Biochemist: The target is dihydrofolate reductase from Alphaproteobacteria: MIRGYIAQSTDGFVADRDGSVAFLTPFNDVDYGYDAFLGEIGTVVMGRATYDQILSFDVGWPYPDQRGIVVTSRPLDTRLGEVSAWSGPLPDLAAKLNAAGGGGDAWIVGGPRLQTAFIEAGLIDRLQLFVMPVLLGGGVPLFRSEGAPKSLALQDVRRFDKGVVGLGYRLP

The starting minibinder has 63 residues: SVYLEQVEKLSESHRRVFERAKAVLLQELREAGETDPKRIAERVDELARKFGEYYAYLLGGGF

This is the structural model for those sequences.
């Protein structure tokens, strides 16, 4: 199964107009069930910008028990975990991820452009969304597409501490 | 510090990443000859602050 797992503002942004996620830090202590979620994940998939930003924090690789795939046509300069590059079509990557049997689910970590590309191609099966009680008024949107609207099927609604709402959706 | 208290409230998976980063930092300081407890504590506190930003970045979709 290929999954999204991501936070946003109430008005639909993953970052403010400056590209900052500072609005999320007051909610770092909320128990989203991350350990249980991560335990279901065998592979993390991310864009090159996300990979480079993870390296730039210089605080280590956050997915020690998962394989990593970076969507990029450029060589990987540094490897912090078991990480490989993918430069082919996304449907072929999705087929590879789905064929990885008892290796767990795949998590499309980000950024939002890569996640949108997977959604537009019909390659994401589930989206777990956390809605923070903050209005940003602008910034980087969760979903930015020029295609037709996509309908989602609600699977789960959960209330968390500090006014956070969790929404589980299935995609067709 | 307030940042260390915030790290204590993160998931077990994230706390383990922090502890590995802290172990690396302490080894680097030892190899550089740093022995002042206040300077060591300041470096660990800064790591904890950076780690809170890191966790938030990962939750925000890693853009």
């Amino acid at each position: 199964m290929i999954r999204g797992y991501i936070a946003q503002s109430t008005d639909g942004f993953v970052a403010d107009r400056d590209g900052s996620v500072a609005f999320l830090t007051p909610f770092n202590d909320v128990d989203y069930g991350y350990d249980a979620f991560l335990g279901e994940i065998g592979t993390v998939v991310m864009g090159r910008a996300t990979y480079d930003q993870i390296l730039s924090f210089d605080v280590g690789w956050p997915y020690p028990d998962q394989r990593g795939i970076v969507v990029t046509s450029r060589p990987l300069d540094t490897r912090l975990g078991e990480v490989s590059a993918w430069s082919g079509p996304l449907p072929d990557l999705a087929a590879k991820l789905n064929a990885a049997g008892g290796g767990g689910d795949a998590w499309i970590v980000g950024g939002p452009r890569l996640q949108t590309a997977f959604i537009e191609a019909g390659l994401i099966d589930r989206l777990q969304l956390f809605v923070m009680p903050v209005l940003l008024g602008g910034g980087v949107p969760l979903f930015r597409s020029e295609g037709a609207p996509k309908s989602l099927a609600l699977q789960d609604v959960r209330r968390f501490d500090k006014g956070v709402v969790g929404l589980g959706y299935r995609l067709p | 510090s307030v940042y260390l208290e915030q790290v204590e409230k993160l998931s077990e998976s994230h706390r383990r990443v922090f502890e590995r980063a802290k172990a690396v930092l302490l080894q680097e300081l030892r190899e550089a000859g740093e022995t002042d407890p206040k300077r060591i504590a300041e470096r660990v506190d800064e790591l904890a602050r950076k780690f809170g930003e890191y966790y938030a970045y990962l939750l925000g979709g890693g853009f």

Where do they meet?

Structural biologist: The binder's third helix lies between target residues T25 and N28 and a hydrophobic patch formed by target I54, F57, V59 and P62. Its tail reaches target A15, P112 and V140, and its second helix begins beside target Y34 and D35. All the structures and effects described here come from computational predictions, not measurements.

Biochemist: The binder's terminal F63 rests against target A15, G19, V21, P112 and V140. Is F63Q good or bad for binding?

Structural biologist: Neither, by prediction, so the starting design remains our baseline. Glutamine keeps the contacts with target A15, P112 and V140, which suggests that an aromatic ring is optional here.

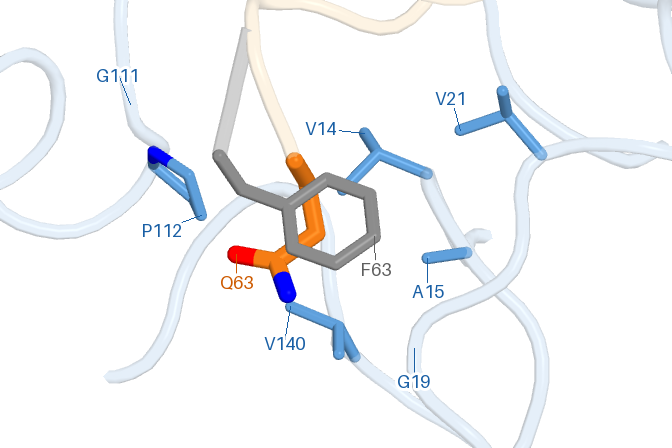
F63Q near target A15, P112 and V140, with the old side chain gray, the new one orange and target residues blue. Dashes in these pictures mark polar contacts in a single prediction; some don't hold up in repeat predictions, and the text doesn't count them.

Biochemist: Binder L59, in the third helix, touches target A7 and Y32 and shares a backbone hydrogen bond with A7. Is the L59G mutant a stronger or weaker binder than the baseline?

Structural biologist: Neither; it is predicted to be about on par. Glycine only grazes target Y5, I6 and A7, while binder Y54 gains contact with target I54. The contacts don't readily explain why so little changes.

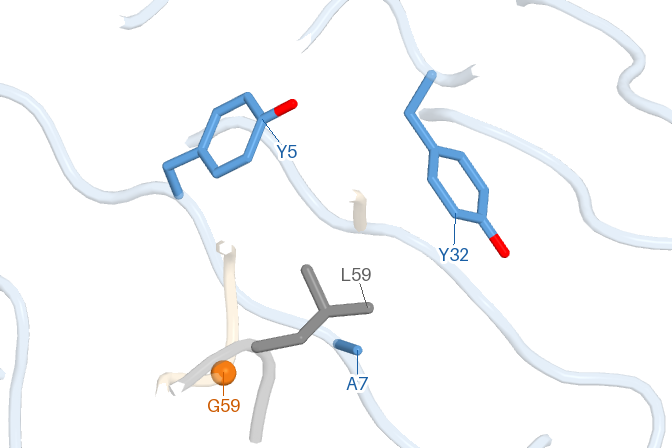
L59G with target Y5, A7 and Y32.

Biochemist: In the binder's loops, S11 contacts target Y34 and hydrogen-bonds to target D35, while G61 skims target I6, T50 and V109 through G111. How does S11I/G61L look for binding?

Structural biologist: Poor; predicted binding deteriorates. The mutant cannot be placed reliably on the target, so its contacts are unknown. Losing the serine's hydrogen bond or crowding the tail could contribute, but the two mutations can't be separated.

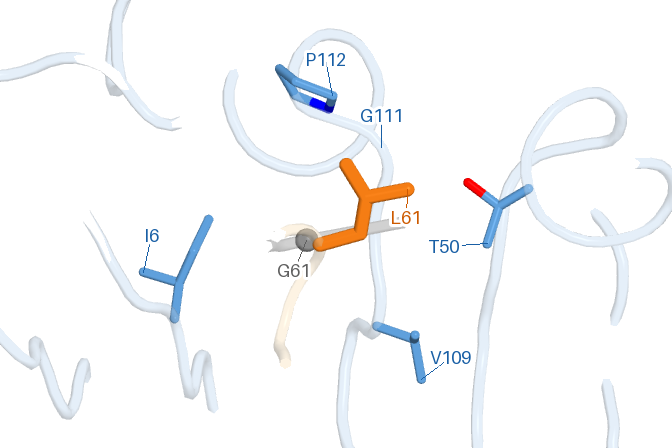
G61L with target I6, T50, V109, G111 and P112.

Biochemist: Take that same lightly engaged binder glycine on its own. Good or bad for binding: G61I?

Structural biologist: Neither good nor bad in the prediction. Isoleucine settles against target V109, so there appears to be room for a side chain, though filling it brings no clear benefit.

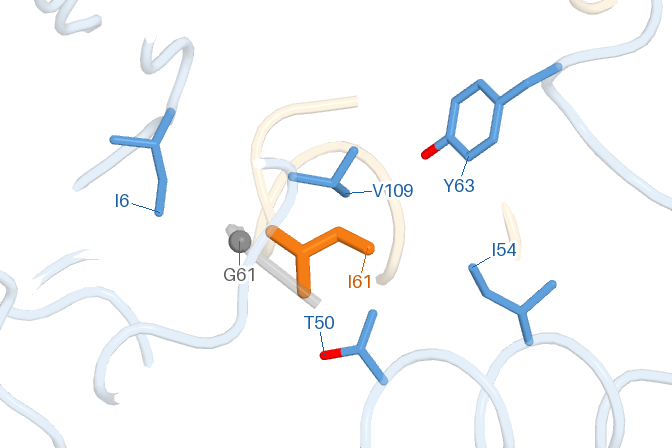
G61I with target I6, T50, I54, Y63 and V109.

Biochemist: Binder E12 opens the second helix. Its backbone hydrogen-bonds to target D35, and the two negative charges sit close together. Does E12Y make a stronger or weaker binder?

Structural biologist: Neither; computed binding is about level with the baseline. Tyrosine preserves the backbone bond and removes the charge, so that repulsion probably costs little.

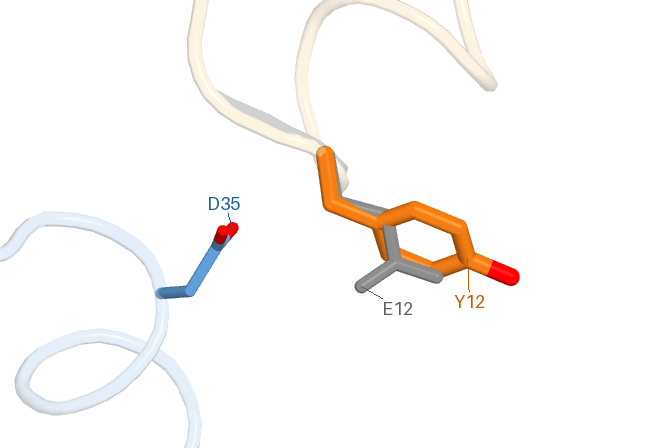
E12Y beside target D35.

Biochemist: Binder Y54, in the third helix, lies against target F57, V59 and P62 and hydrogen-bonds to the backbone of target G60. How does Y54I look?

Structural biologist: Unremarkable, with predicted binding essentially unchanged. Isoleucine retains target F57 and V59 but gives up the proline contact and the hydrogen bond, and binder K50 leaves target V59. Partial hydrophobic coverage may be enough here.

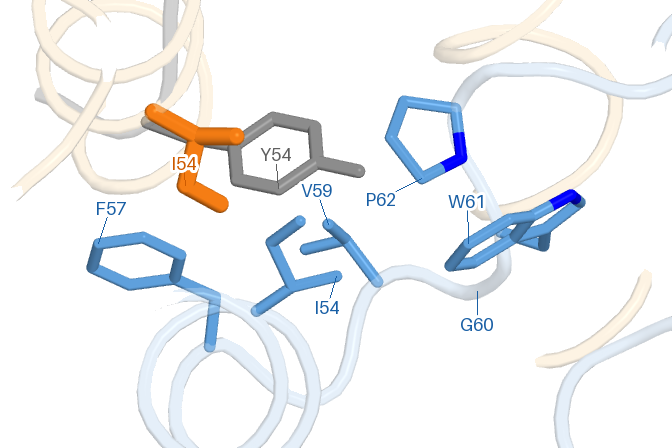
Y54I with target F57, V59, G60 and P62.

Biochemist: A turn earlier in that helix, binder F51 leans on target V59. Is F51M good or bad for binding?

Structural biologist: Good, according to the prediction, and F51M becomes the baseline. Methionine only brushes target V59, but binder Y54 now reaches target I54, and binder L59 reaches target Y5. A flexible chain in place of a rigid ring may let the helix seat better.

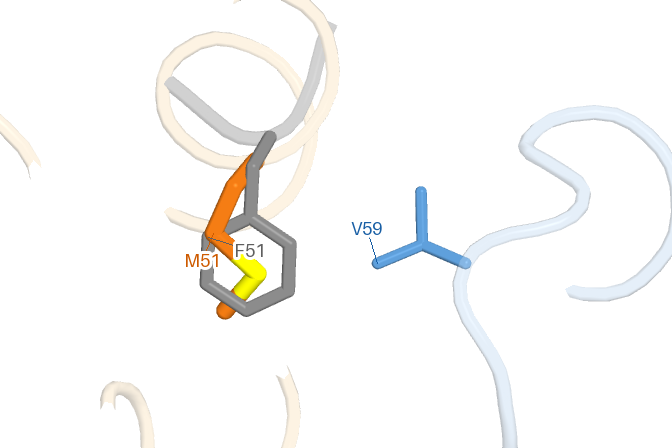
F51M beside target V59.

Biochemist: In this baseline, R20 on the binder's second helix makes glancing contact with target P64. Is the R20K mutant stronger or weaker?

Structural biologist: Neither; it is expected to bind about as well. Lysine keeps the positive charge and finds no consistent partner on the target, as might be expected of a peripheral position.

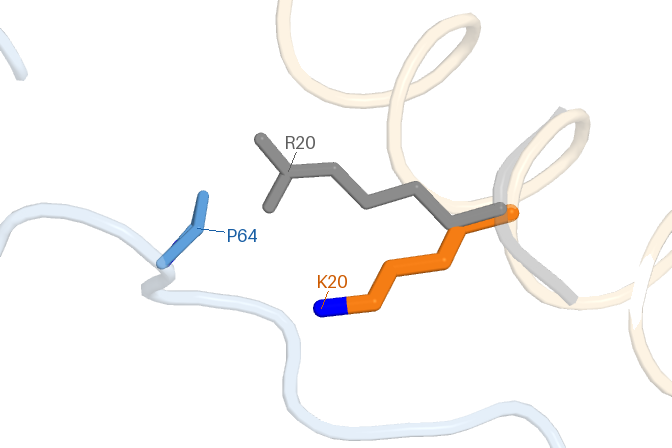
R20K beside target P64.

Biochemist: Binder Y54 now touches target I54, F57, V59 and P62, still bonding to the backbone of target G60. How does Y54L look for binding?

Structural biologist: Unremarkable; modelled binding holds steady. Leucine keeps the hydrophobic contacts without the hydrogen bond. Binder L47, M51 and E53 gain contacts while binder K50, A56 and L59 lose some, so the shifts may cancel.

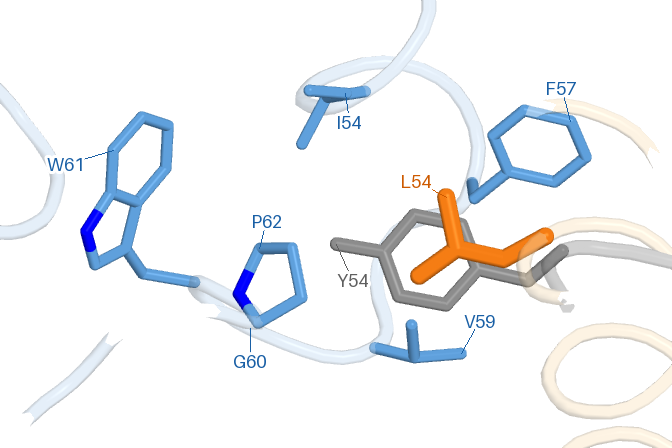
Y54L with target I54, F57, V59 and P62.

Biochemist: Binder L58, in the third helix, meets target I54 and P62, while binder F63 lies against target V14, A15, V21, P112 and V140. Good or bad for binding: L58E/F63Q?

Structural biologist: Good, with a large predicted gain, and both mutations join the baseline. Binder E58 hydrogen-bonds to target Y34 and Y63 and nestles against those rings and target W107. Binder Q63 keeps the phenylalanine's partners. Among other shifts, binder Y54 moves its hydrogen bond from target G60 to target Y63.

Because F63Q alone is neutral in the starting design, L58E is the likelier driver, though the two could cooperate. Tyrosine hydroxyls can donate hydrogen bonds to a carboxylate, which may explain why this aromatic pocket suits glutamate.

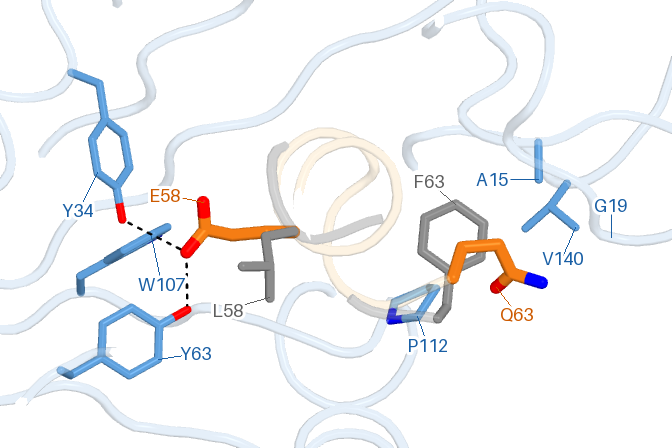
L58E/F63Q with target A15, Y34, Y63, W107, P112 and V140.

Biochemist: Binder L10, in the loop after the first helix, sits against target N28. Does L10V bind more strongly or more weakly than the baseline?

Structural biologist: Neither; the two are predicted to be comparable. Valine hardly reaches target N28, and binder K9 loses target D29. Binder Q6 may compensate through new hydrogen bonds to target N28 and the backbone of target T25.

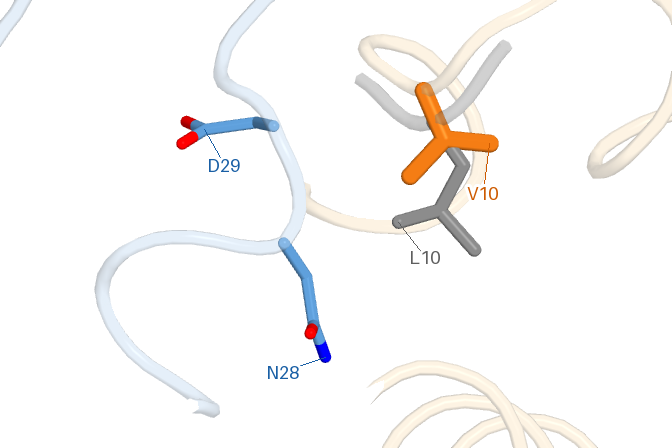
L10V with target N28 and D29.

Biochemist: Binder G60 ends the third helix, just brushing target I6, V14, V21 and L24. Binder G61 lightly contacts target I6, V109 through P112, and Q115. How does G60L/G61L look?

Structural biologist: Very poor; predicted binding deteriorates sharply. Binder L60 meets target A7, binder L61 makes only faint contacts, and binder Q63 loses target A15 and V140. Added bulk or reduced backbone freedom may displace the tail. Neither mutation can be blamed alone, and the neutral G61I shows that position 61 needn't always be glycine.

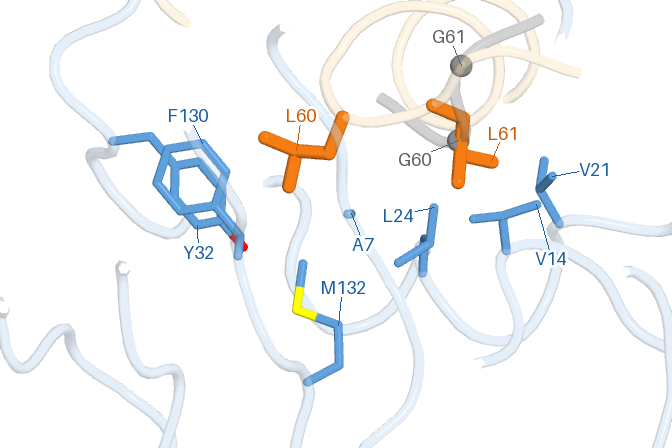
G60L/G61L with target A7, V14, V21, L24 and Y32.

Biochemist: Binder Y55, in the third helix, contacts target N28. Is Y55F good or bad for binding?

Structural biologist: Neither, as computed. Phenylalanine keeps target N28 and adds target Y32, while binder L59 gains target F130. The hydroxyl seems dispensable, and the added contacts bring no clear advantage.

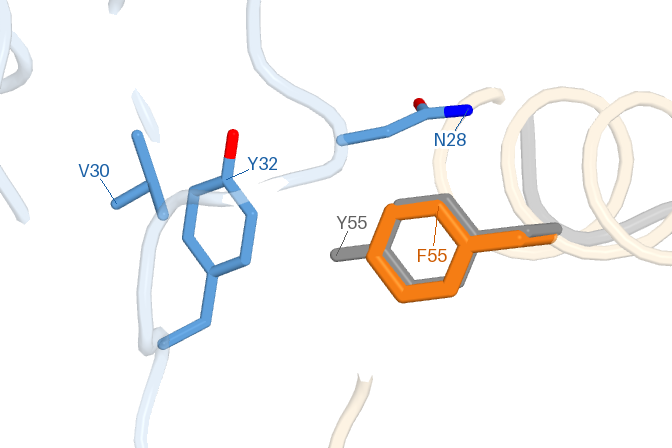
Y55F with target N28, V30 and Y32.

Biochemist: Binder E12 still has its backbone bond to target D35, with the like charges close by. Is the E12I mutant stronger or weaker?

Structural biologist: Weaker, the prediction says. The backbone bond survives, but the distant binder Q63 loses target P112. Tyrosine also removes the charge, without penalty in the starting design, so shape is the likelier cause: a beta-branched side chain may fit this helix start poorly.

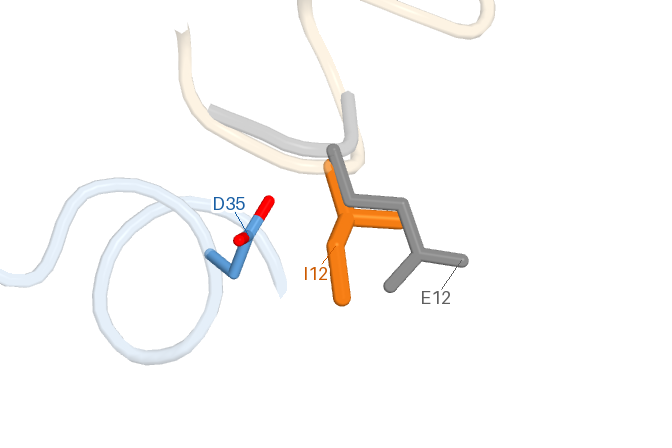
E12I beside target D35.

Biochemist: Back to binder Y55, resting on target N28. How does Y55V look for binding?

Structural biologist: Promising: predicted binding improves, and Y55V enters the baseline. Valine maintains the contact with target N28, while binder A56 gains target L24 and binder L59 gains target F130. That last contact also appears with the neutral Y55F, so it is unlikely to be the whole explanation. Removing the bulky ring may let the helix approach target L24.

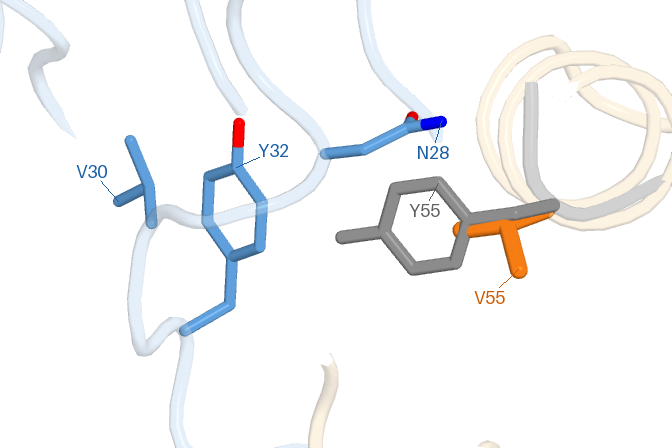
Y55V with target N28, V30 and Y32.

Biochemist: Binder Y54 now contacts target F57, V59 and P62 and hydrogen-bonds to target Y63. Good or bad for binding: Y54F?

Structural biologist: Neither; expected binding is about the same, so tyrosine stays. Phenylalanine loses the hydrogen bond, keeps the other contacts and adds target I54, while binder H14 bonds to target Y34. As with isoleucine and leucine, hydrophobic contact appears sufficient.

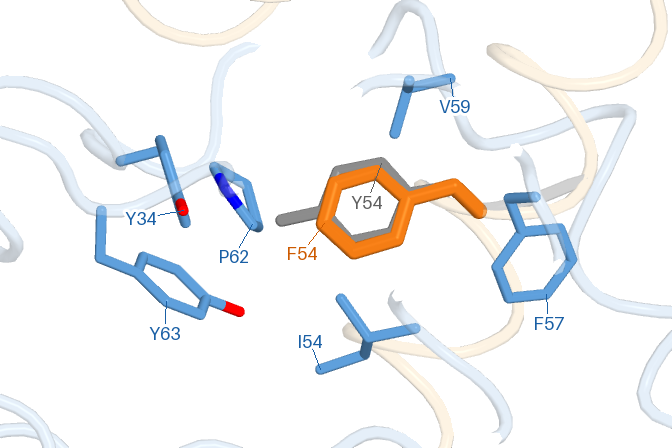
Y54F with target I54, F57, V59, P62 and Y63.

Biochemist: Binder Y57, in the third helix, spans target T50, Q53, I54 and F57. Is the Y57Q mutant a stronger or weaker binder than the baseline?

Structural biologist: Weaker, by prediction. Glutamine hydrogen-bonds to target Q53 and touches target V21 and F57, but loses target T50 and I54. Binder Q63 also lets go of target V14, A15 and V140. New hydrogen bonds, including ones from binder H14 and G61, apparently cannot replace the ring's broad surface.

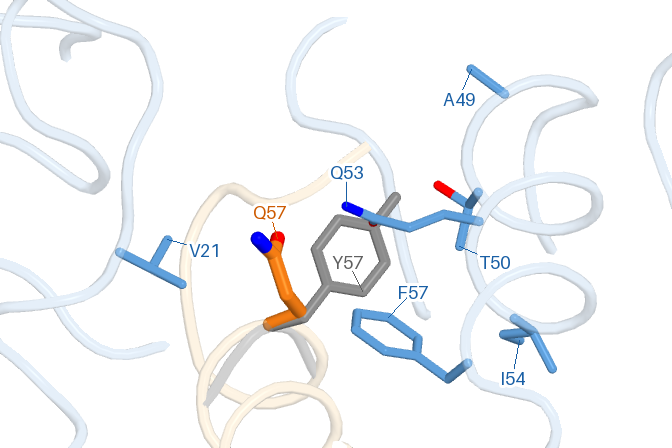
Y57Q with target V21, T50, Q53, I54 and F57.

Biochemist: Which design comes out best overall?

Structural biologist: F51M/Y55V/L58E/F63Q, which is predicted to bind far better than the start: SVYLEQVEKLSESHRRVFERAKAVLLQELREAGETDPKRIAERVDELARKMGEYVAYELGGGQ

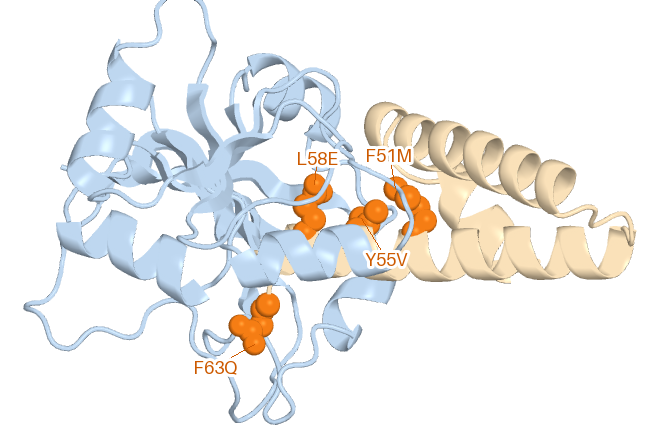
The whole final complex, with the target pale blue, the binder pale orange and the side chains that differ from the start as orange spheres.

Biochemist: So what does this target want from a binder?

Structural biologist: The predictions favor an interface built on the binder's third helix. They favor glutamate at 58, seen here together with glutamine at 63, to pair with target Y34 and Y63, and tyrosine at 57 to cover target T50, Q53, I54 and F57. Flexible methionine at binder position 51 and compact valine at 55 fare better than the aromatic residues tried there. Binder position 54 accepts several hydrophobic side chains against target F57 and V59. Around this core, binder E12 and S13 hydrogen-bond to target D35, and the tail reaches target A15, P112 and V140 with either phenylalanine or glutamine.

On the binder, the predictions argue against glutamine at 57, isoleucine at 12, the S11I/G61L pair and, most strongly, leucines at both 60 and 61.